The target is a multi-ubiquitin domain-containing protein from Actinomycetes.

Target sequence: MSAIHTSADIDDPSGRHPGEQRTEFVFDVDGTTYEHNHPTITGAEIMAIAGISSSNGLIQILPDGTRKTIAPDETVHLVPGAQFKRRPRFKRG

Starting antibody Fv, with heavy (HC) and light (LC) chains each numbered sequentially: VH: EVQLLESGGGLVQPGGSLRLSCAVSGITLSKYIMNWVRQAPGKGLEWIGIIFEHGLTFYATWAKGRFTISRDNSKNTVYLQMNSLRAEDTAVYYCARNFKGLSSIFVFDLWGQGTLVTVSS VL: DIQMTQSPSSVSASVGDRVTITCQSSPSIDDDELSWYQQKPGKAPKLLIYEADTLQSGVPSRFSGSGSGTDFTLTISSLQPEDFATYYCGGDHDNPPQMTFGGGTKVEIK

Folding the sequences together gives this model.
Amino acid sequence: MSAIHTSADIDDPSGRHPGEQRTEFVFDVDGTTYEHNHPTITGAEIMAIAGISSSNGLIQILPDGTRKTIAPDETVHLVPGAQFKRRPRFKRG
Amino acid sequence: EVQLLESGGGLVQPGGSLRLSCAVSGITLSKYIMNWVRQAPGKGLEWIGIIFEHGLTFYATWAKGRFTISRDNSKNTVYLQMNSLRAEDTAVYYCARNFKGLSSIFVFDLWGQGTLVTVSS
Amino acid sequence: DIQMTQSPSSVSASVGDRVTITCQSSPSIDDDELSWYQQKPGKAPKLLIYEADTLQSGVPSRFSGSGSGTDFTLTISSLQPEDFATYYCGGDHDNPPQMTFGGGTKVEIK
Repeated sequence: MSAIHTSADIDDPSGRHPGEQRTEFVFDVDGTTYEHNHPTITGAEIMAIAGISSSNGLIQILPDGTRKTIAPDETVHLVPGAQFKRRPRFKRG
Repeated sequence: EVQLLESGGGLVQPGGSLRLSCAVSGITLSKYIMNWVRQAPGKGLEWIGIIFEHGLTFYATWAKGRFTISRDNSKNTVYLQMNSLRAEDTAVYYCARNFKGLSSIFVFDLWGQGTLVTVSS
Repeated sequence: DIQMTQSPSSVSASVGDRVTITCQSSPSIDDDELSWYQQKPGKAPKLLIYEADTLQSGVPSRFSGSGSGTDFTLTISSLQPEDFATYYCGGDHDNPPQMTFGGGTKVEIK
């Protein structure tokens, strides 16, 4: 086992050390799969990655089928099968 | 007391590079979205780019390719790497904190004092 | 790209005057995407108003914001000596994330 870490950890706040097992976290937004390099993500980050306006809003589809609105500053833990949708648009006033 | 303090400005020749730092104290940087904004002497404010809590970045069209924002949450510091500098990049450079909890990610409730970058032969 | 057209570019006014500054966005933006900043010479900008009409903590009530869509207004109901400064609107869009400041309005003593 090597305990040696390289400069990538110091200079790459989003990255991995060379030689470490890369852990990719996945989530689905409106049927498209995205990757993320951290076990947590905020609503604002999901919307920016997926190209969703914050005025539209974001919903998580939970395993039991319930829908949860995700606030922009809300932290979400990426578990396997994490699934999101842009908030449905109806007639708007 | 919460403070943002920019540093690393100075005189640089055209074509040169500089790395600016924004040291954050009094809060935990990892909980905040951060932005860089500049202001040329006698001119208005100009947004450069944004960095999210986990390192996702977006840039103004004119900055993309030459400017890179990064963060080191363990050092409570945000960086702006500027390459291929030109005379029109002469400006005061500010870091700014996003107002946490709003739907907008571009409301800046705290600004640093700025650091002057002068690009001149 | 968002364009923010701010007017007037300057205004001369006396203490006690009502001052009105406008910003026009192209394209239209949501109310929660418009903010106003004050900047004094040699100082960093200071947030005055966010979400078009919400006053930041510590900002005097003589400042107010209004408007929606493409047209937004900052009003100073009774100008004070400390209000002589340059004012900027900021308009943002988050698909993709981008932000634009208006060109600024310098409020000067008459």

All structures and changes in binding described here come from computation rather than measurement.

## Step 1: HC H54F/L56Y

Upon HC H54F/L56Y, the complex is predicted to form far less readily. In the parent sequence, meaning the best design so far, HC His54 of CDR-H2 rests against target His38, Thr40, Ile41 and Glu45 and hydrogen-bonds to Thr40 and Glu45. HC Leu56 only grazes target Glu45, Ala48 and Ile49.

Phenylalanine keeps a ring but lacks histidine's hydrogen-bonding nitrogens, while tyrosine adds bulk beside the target helix. Either could be responsible, and the variant has no reliable pose to inspect. Neither replacement is kept.

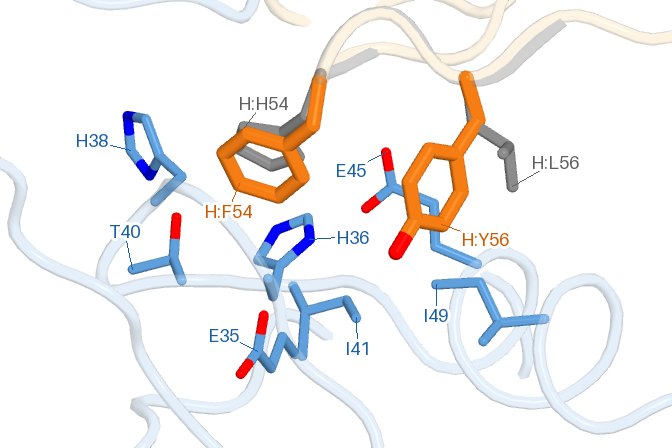
HC H54F/L56Y laid onto the parent pose, with old side chains gray, new ones orange and target residues, including His38, Thr40, Glu45 and Ile49, blue. In every panel, a dashed line is a polar contact in that particular model; the description keeps to bonds found in a majority of the models.

## Step 2: HC S103E

When HC S103E is applied, predicted contact with the target weakens sharply. HC Ser103, in CDR-H3, lightly touches target Ser54 and Pro72. Glutamate is longer and negatively charged, so it may be hard to accommodate there, although the variant cannot be placed well enough to confirm this. Serine stays.

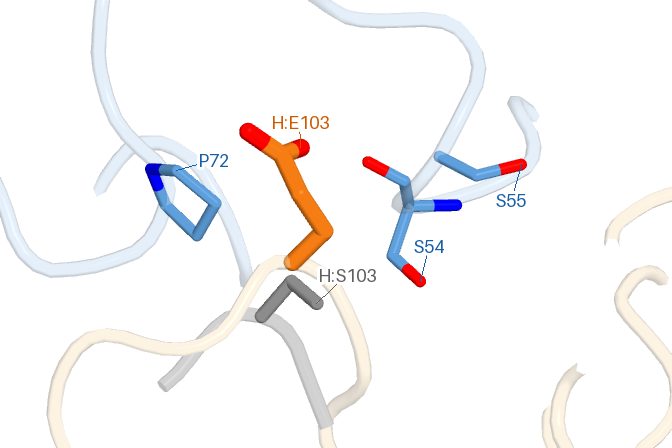
HC S103E with target Ser54, Ser55 and Pro72.

## Step 3: HC G101D

Checked in silico, HC G101D looks like a major downgrade. HC Gly101 of CDR-H3 just reaches target Asp73, so the replacement probably brings like charges together. Glycine also allows backbone angles that other residues disfavor, which the loop may need. With no dependable structure for the variant, both explanations remain open, and the parent sequence stands.

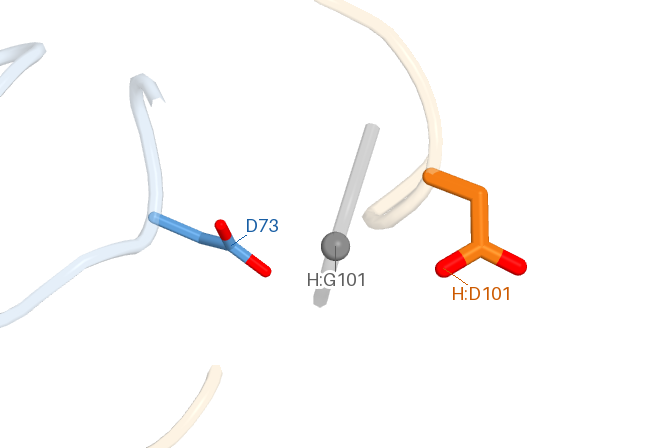
HC G101D with target Asp73.

## Step 4: HC G101N/LC P97I

The prediction for HC G101N/LC P97I is a large setback. Beforehand, HC Gly101 brushes target Asp73, and LC Pro97 of CDR-L3 brushes target Ala48; afterward, the binding geometry is uncertain. Asparagine is neutral, so added charge cannot explain this result. Removing a flexible glycine and a rigid proline could reshape either loop, but their effects cannot be separated. Both replacements are dropped.

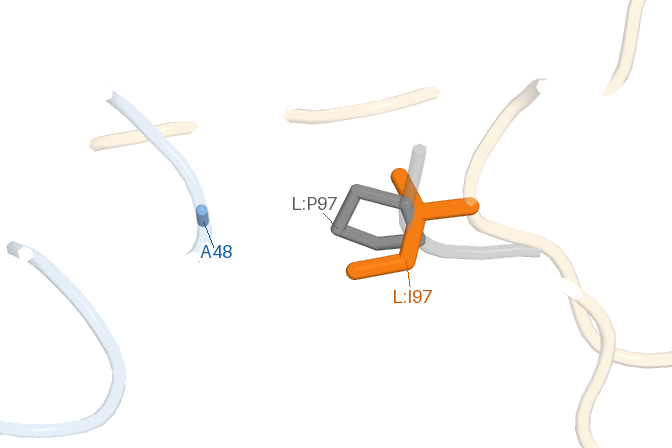
LC P97I laid onto the parent pose, with target Ala48.

## Step 5: HC L56F/K100N

In this model, HC L56F/K100N appears to leave the antibody much worse at binding the target. HC Leu56 skims target Glu45, Ala48 and Ile49, and HC Lys100 of CDR-H3 makes marginal contact with target Asp73. A stiff phenyl ring may fit the helix poorly, and losing lysine may remove an attraction to the aspartate. No trustworthy pose emerges to distinguish these ideas, and the pair is discarded.

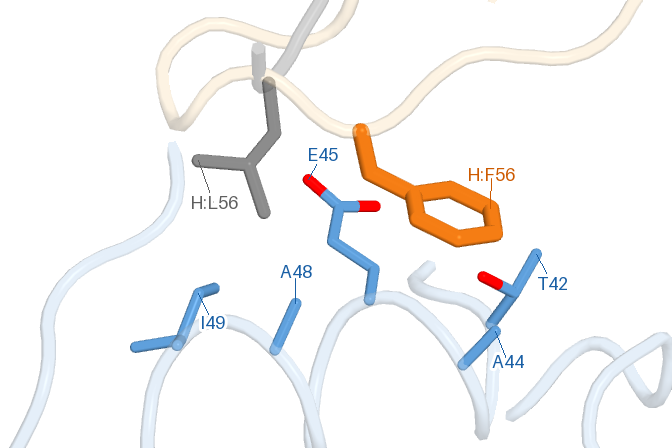
HC L56F with target Thr42, Ala44, Glu45, Ala48 and Ile49.

## Step 6: LC P97T

Upon LC P97T, the complex is expected to form much less readily. This time LC Pro97 changes alone, and the antibody no longer settles into a clear position. The proline's faint contact with target Ala48 hardly explains so large a loss. More plausibly, its ring holds CDR-L3 in a shape that presents neighboring residues to the target. Proline is retained.

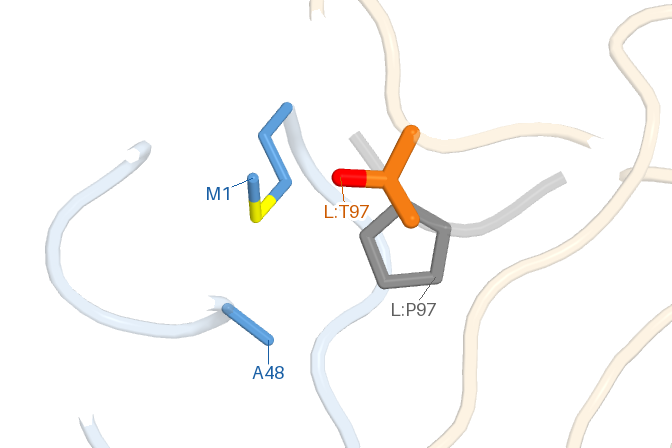
LC P97T with target Met1 and Ala48.

## Step 7: HC H54S/LC N95V

When HC H54S/LC N95V is applied, modelled contact with the target strengthens. HC Ser54 keeps the hydrogen bonding to target Glu45, including a backbone bond, but gives up histidine's packing and its bond to target Thr40. In CDR-L3, LC Asn95 lies against target Gly51 and hydrogen-bonds to its backbone; valine loses that bond but packs against both Gly51 and Ser53.

A compact nonpolar side chain may suit this target loop, though this step alone cannot assign the credit. Both replacements enter the parent sequence.

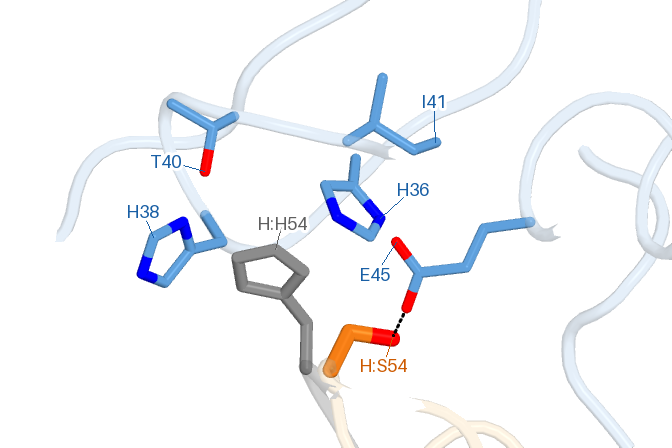
HC H54S with target His36, His38, Thr40, Ile41 and Glu45.

## Step 8: HC E53V/N98D

Checked in silico, HC E53V/N98D looks like a severe downgrade. HC Glu53 of CDR-H2 sits near the like charge of target Glu45, so removing it might seem helpful. HC Asn98 of CDR-H3 has no consistent contact with the target, and the variant's placement is unresolved. The contacts do not explain the loss, which could come from altered loop structure at either site. The parent sequence is unchanged.

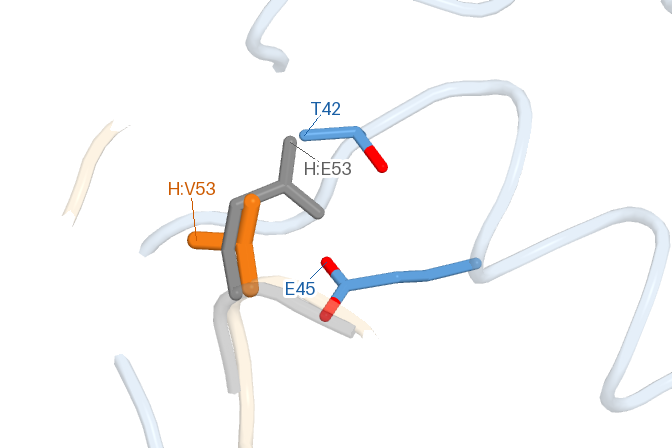
HC E53V laid onto the parent pose, with target Thr42 and Glu45.

## Step 9: HC S54H

In this model, HC S54H appears to make the antibody better at binding the target. Where serine bonds only to target Glu45, the restored histidine also bonds to Thr40 and nestles against His36, His38, Thr40, Ile41 and Glu45. The pose shifts, and HC Glu53 regains packing against target Thr42. Histidine probably suits the site because its ring offers both a flat surface and polar atoms.

This becomes the parent sequence. It differs from the start only by LC N95V, which points to valine as the source of the gain in step 7.

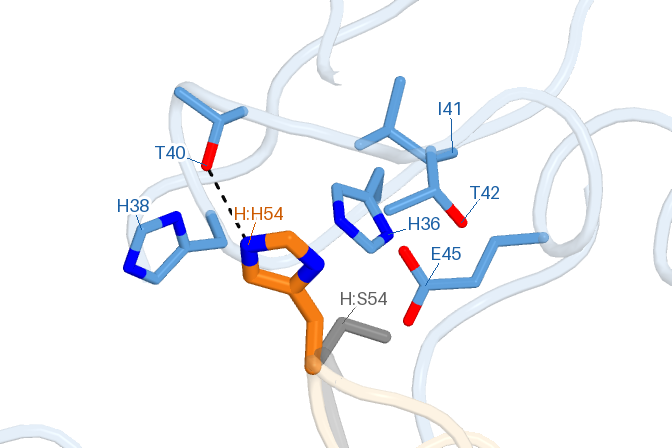
HC S54H, with the previous binder laid onto the new pose beside target His36, His38, Thr40, Ile41, Thr42 and Glu45.

## Step 10: HC I33P

HC I33P amounts to a large predicted setback. HC Ile33 of CDR-H1 makes only glancing contact with target Ala44, and the variant yields no convincing pose. Proline restricts the backbone and removes its amide hydrogen, so the damage may lie in the antibody's local structure more than in the lost contact. Isoleucine stays.

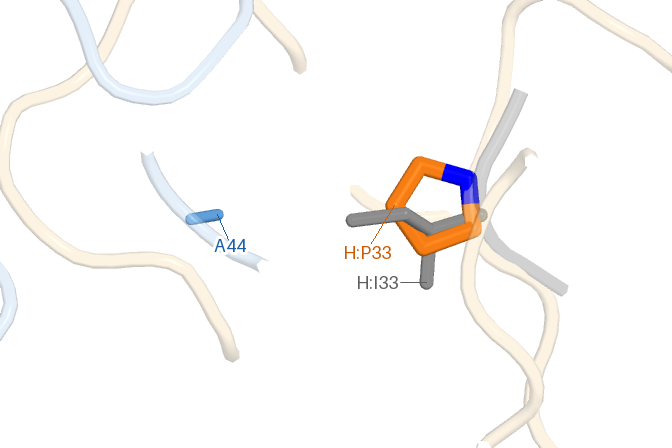
HC I33P with target Ala44.

## Step 11: HC H54N

Upon HC H54N, the computed complex forms far less readily. Asparagine can mimic some of histidine's hydrogen bonding but has no ring to lay against target His36, His38 and Ile41. Lost packing cannot be the whole story, since the smaller serine supports a defined complex in step 7. Perhaps the amide also meets target Glu45 at an unsuitable angle, but its position is too uncertain to tell. Histidine is kept.

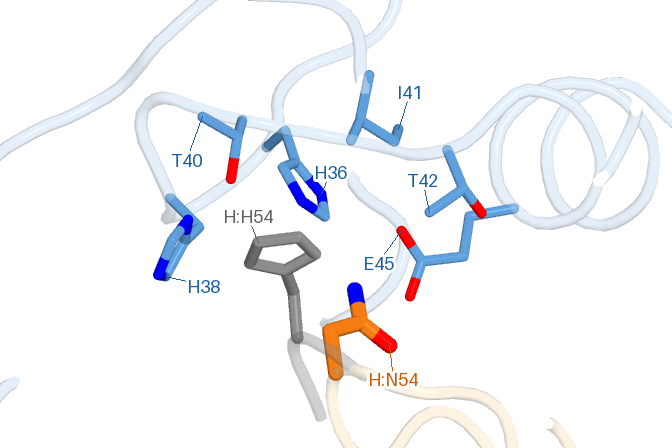
HC H54N with target His36, His38, Thr40, Ile41, Thr42 and Glu45.

## Step 12: HC G101E/S103D

When HC G101E/S103D is applied, contact with the target is expected to weaken greatly. HC Gly101 still grazes target Asp73, while HC Ser103 now makes a backbone hydrogen bond with target Ser54. The variant's contacts cannot be read reliably. Together with steps 2 and 3, the result suggests that these CDR-H3 positions tolerate acidic side chains poorly, whether through charge or size. Neither replacement is carried forward.

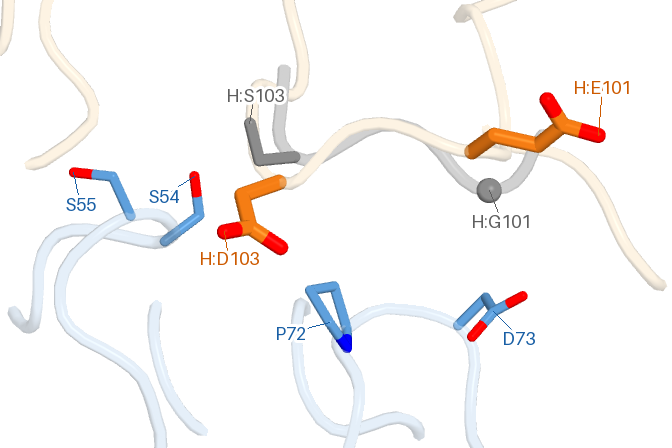
HC G101E/S103D with target Ser54, Ser55, Pro72 and Asp73.

## Step 13: LC P97F

Checked in silico, LC P97F looks like a steep downgrade. Phenylalanine offers more nonpolar surface near target Ala48, which LC Pro97 only just touches, yet no well-defined complex results. With both a small polar residue and a large aromatic one faring badly alone, loss of proline's backbone constraint is the simplest shared explanation. The parent sequence stands.

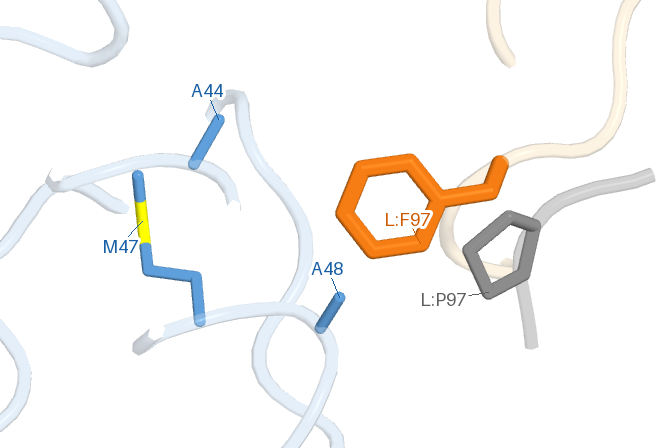
LC P97F with target Ala44, Met47 and Ala48.

## Step 14: HC I33L/H54V

The computed verdict on HC I33L/H54V is a major setback. Leucine is a conservative replacement for HC Ile33 at its slight contact with target Ala44. Valine's side chain, however, cannot reproduce the hydrogen bonds of HC His54 to target Thr40 and Glu45. That makes H54V the likelier cause, though it is not tested alone and the new pose is unreliable. Both are set aside.

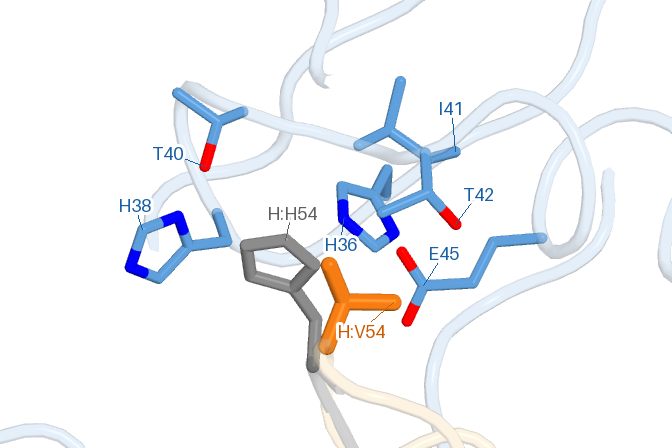
HC H54V laid onto the parent pose, with target His36, His38, Thr40, Ile41, Thr42 and Glu45.

## Step 15: HC G55N/LC D94S

In this model, HC G55N/LC D94S appears to leave the antibody better at binding the target. HC position 55, in CDR-H2, only grazes target Glu45 as either glycine or asparagine. LC Asp94 of CDR-L3 hydrogen-bonds to target Ser53 and Ser54 and packs against Ser53, whereas LC Ser94 makes no lasting contact.

The pose shifts, however, and LC Asp30 of CDR-L1 gains a salt bridge with target Arg89. The benefit may therefore come from repositioning the antibody, though neither replacement can be credited alone. Both join the parent sequence.

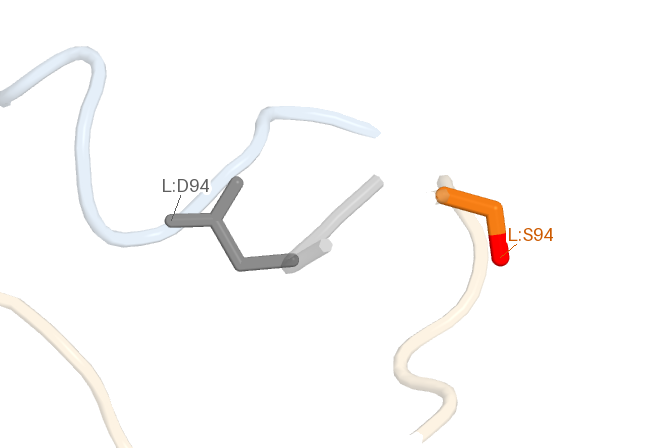
LC D94S, with the previous binder laid onto the new pose and no target residue near enough to draw.

## Step 16: HC F52A/LC D30S

Upon HC F52A/LC D30S, the complex is predicted to form much less readily. HC Phe52 of CDR-H2 covers target Ala44, Glu45 and Ala48, a stretch of helix that alanine's methyl group is unlikely to span. Serine at LC position 30 removes the charge that pairs with target Arg89. Either loss could explain why the variant finds no clear pose, and neither replacement is kept.

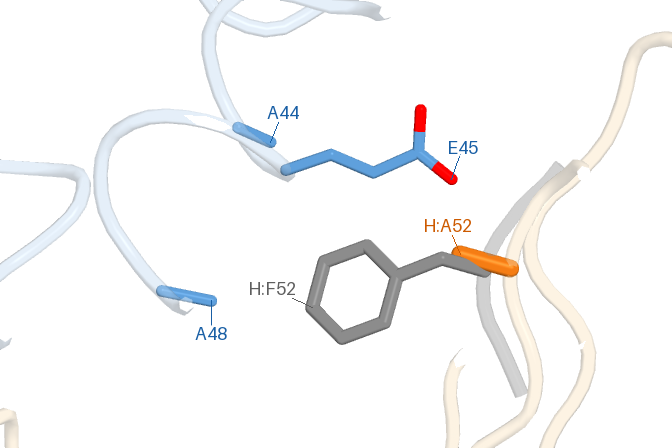
HC F52A laid onto the parent pose, with target Ala44, Glu45 and Ala48.

## The resulting design

The best design comes from step 15 and carries HC G55N/LC D94S/LC N95V. It is predicted to be far better than the start, with a confidently modelled interface.

Final sequence: VH: EVQLLESGGGLVQPGGSLRLSCAVSGITLSKYIMNWVRQAPGKGLEWIGIIFEHNLTFYATWAKGRFTISRDNSKNTVYLQMNSLRAEDTAVYYCARNFKGLSSIFVFDLWGQGTLVTVSS VL: DIQMTQSPSSVSASVGDRVTITCQSSPSIDDDELSWYQQKPGKAPKLLIYEADTLQSGVPSRFSGSGSGTDFTLTISSLQPEDFATYYCGGDHSVPPQMTFGGGTKVEIK

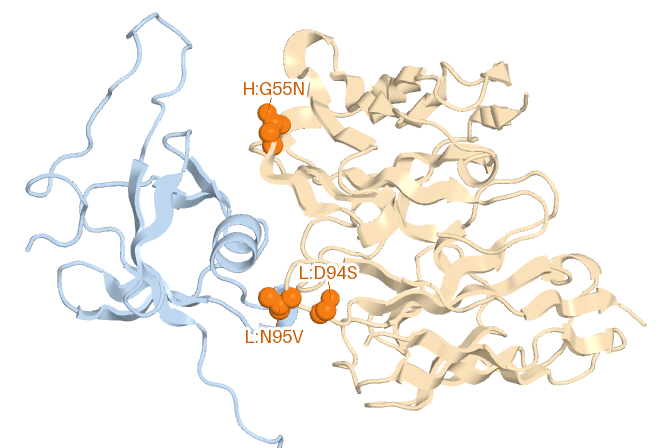
The whole final complex, with the target pale blue, the binder pale orange and side chains that differ from the start as orange spheres.

## What this target wants

The predictions favor a CDR-H2 that covers the target's helix and adjoining strand. Histidine is the best residue tried at HC position 54, combining ring packing with hydrogen bonds to target Thr40 and Glu45. Nonpolar HC Phe52, Leu56 and Phe58 cover the helix between target Ala44 and Ile49, although their individual contributions are untested.

On the light chain, the predictions favor compact, nonpolar LC Val95 against target Gly51, Ile52 and Ser53, and LC Pro97 against target Ala48. LC Ser94 and HC Asn55 are supported only as a pair. Acidic residues appear to suit CDR-L1, where LC Asp30 pairs with target Arg89, LC Asp32 bonds to target Ser55, and LC Glu33 bonds to target Ser53 and Ser55.

In CDR-H3, HC Lys100 rests against target Asp73, and the predictions favor small, uncharged HC Gly101 and Ser103. They disfavor acids at those two positions, proline at HC position 33, asparagine at HC position 54, and the replacements tried for LC Pro97.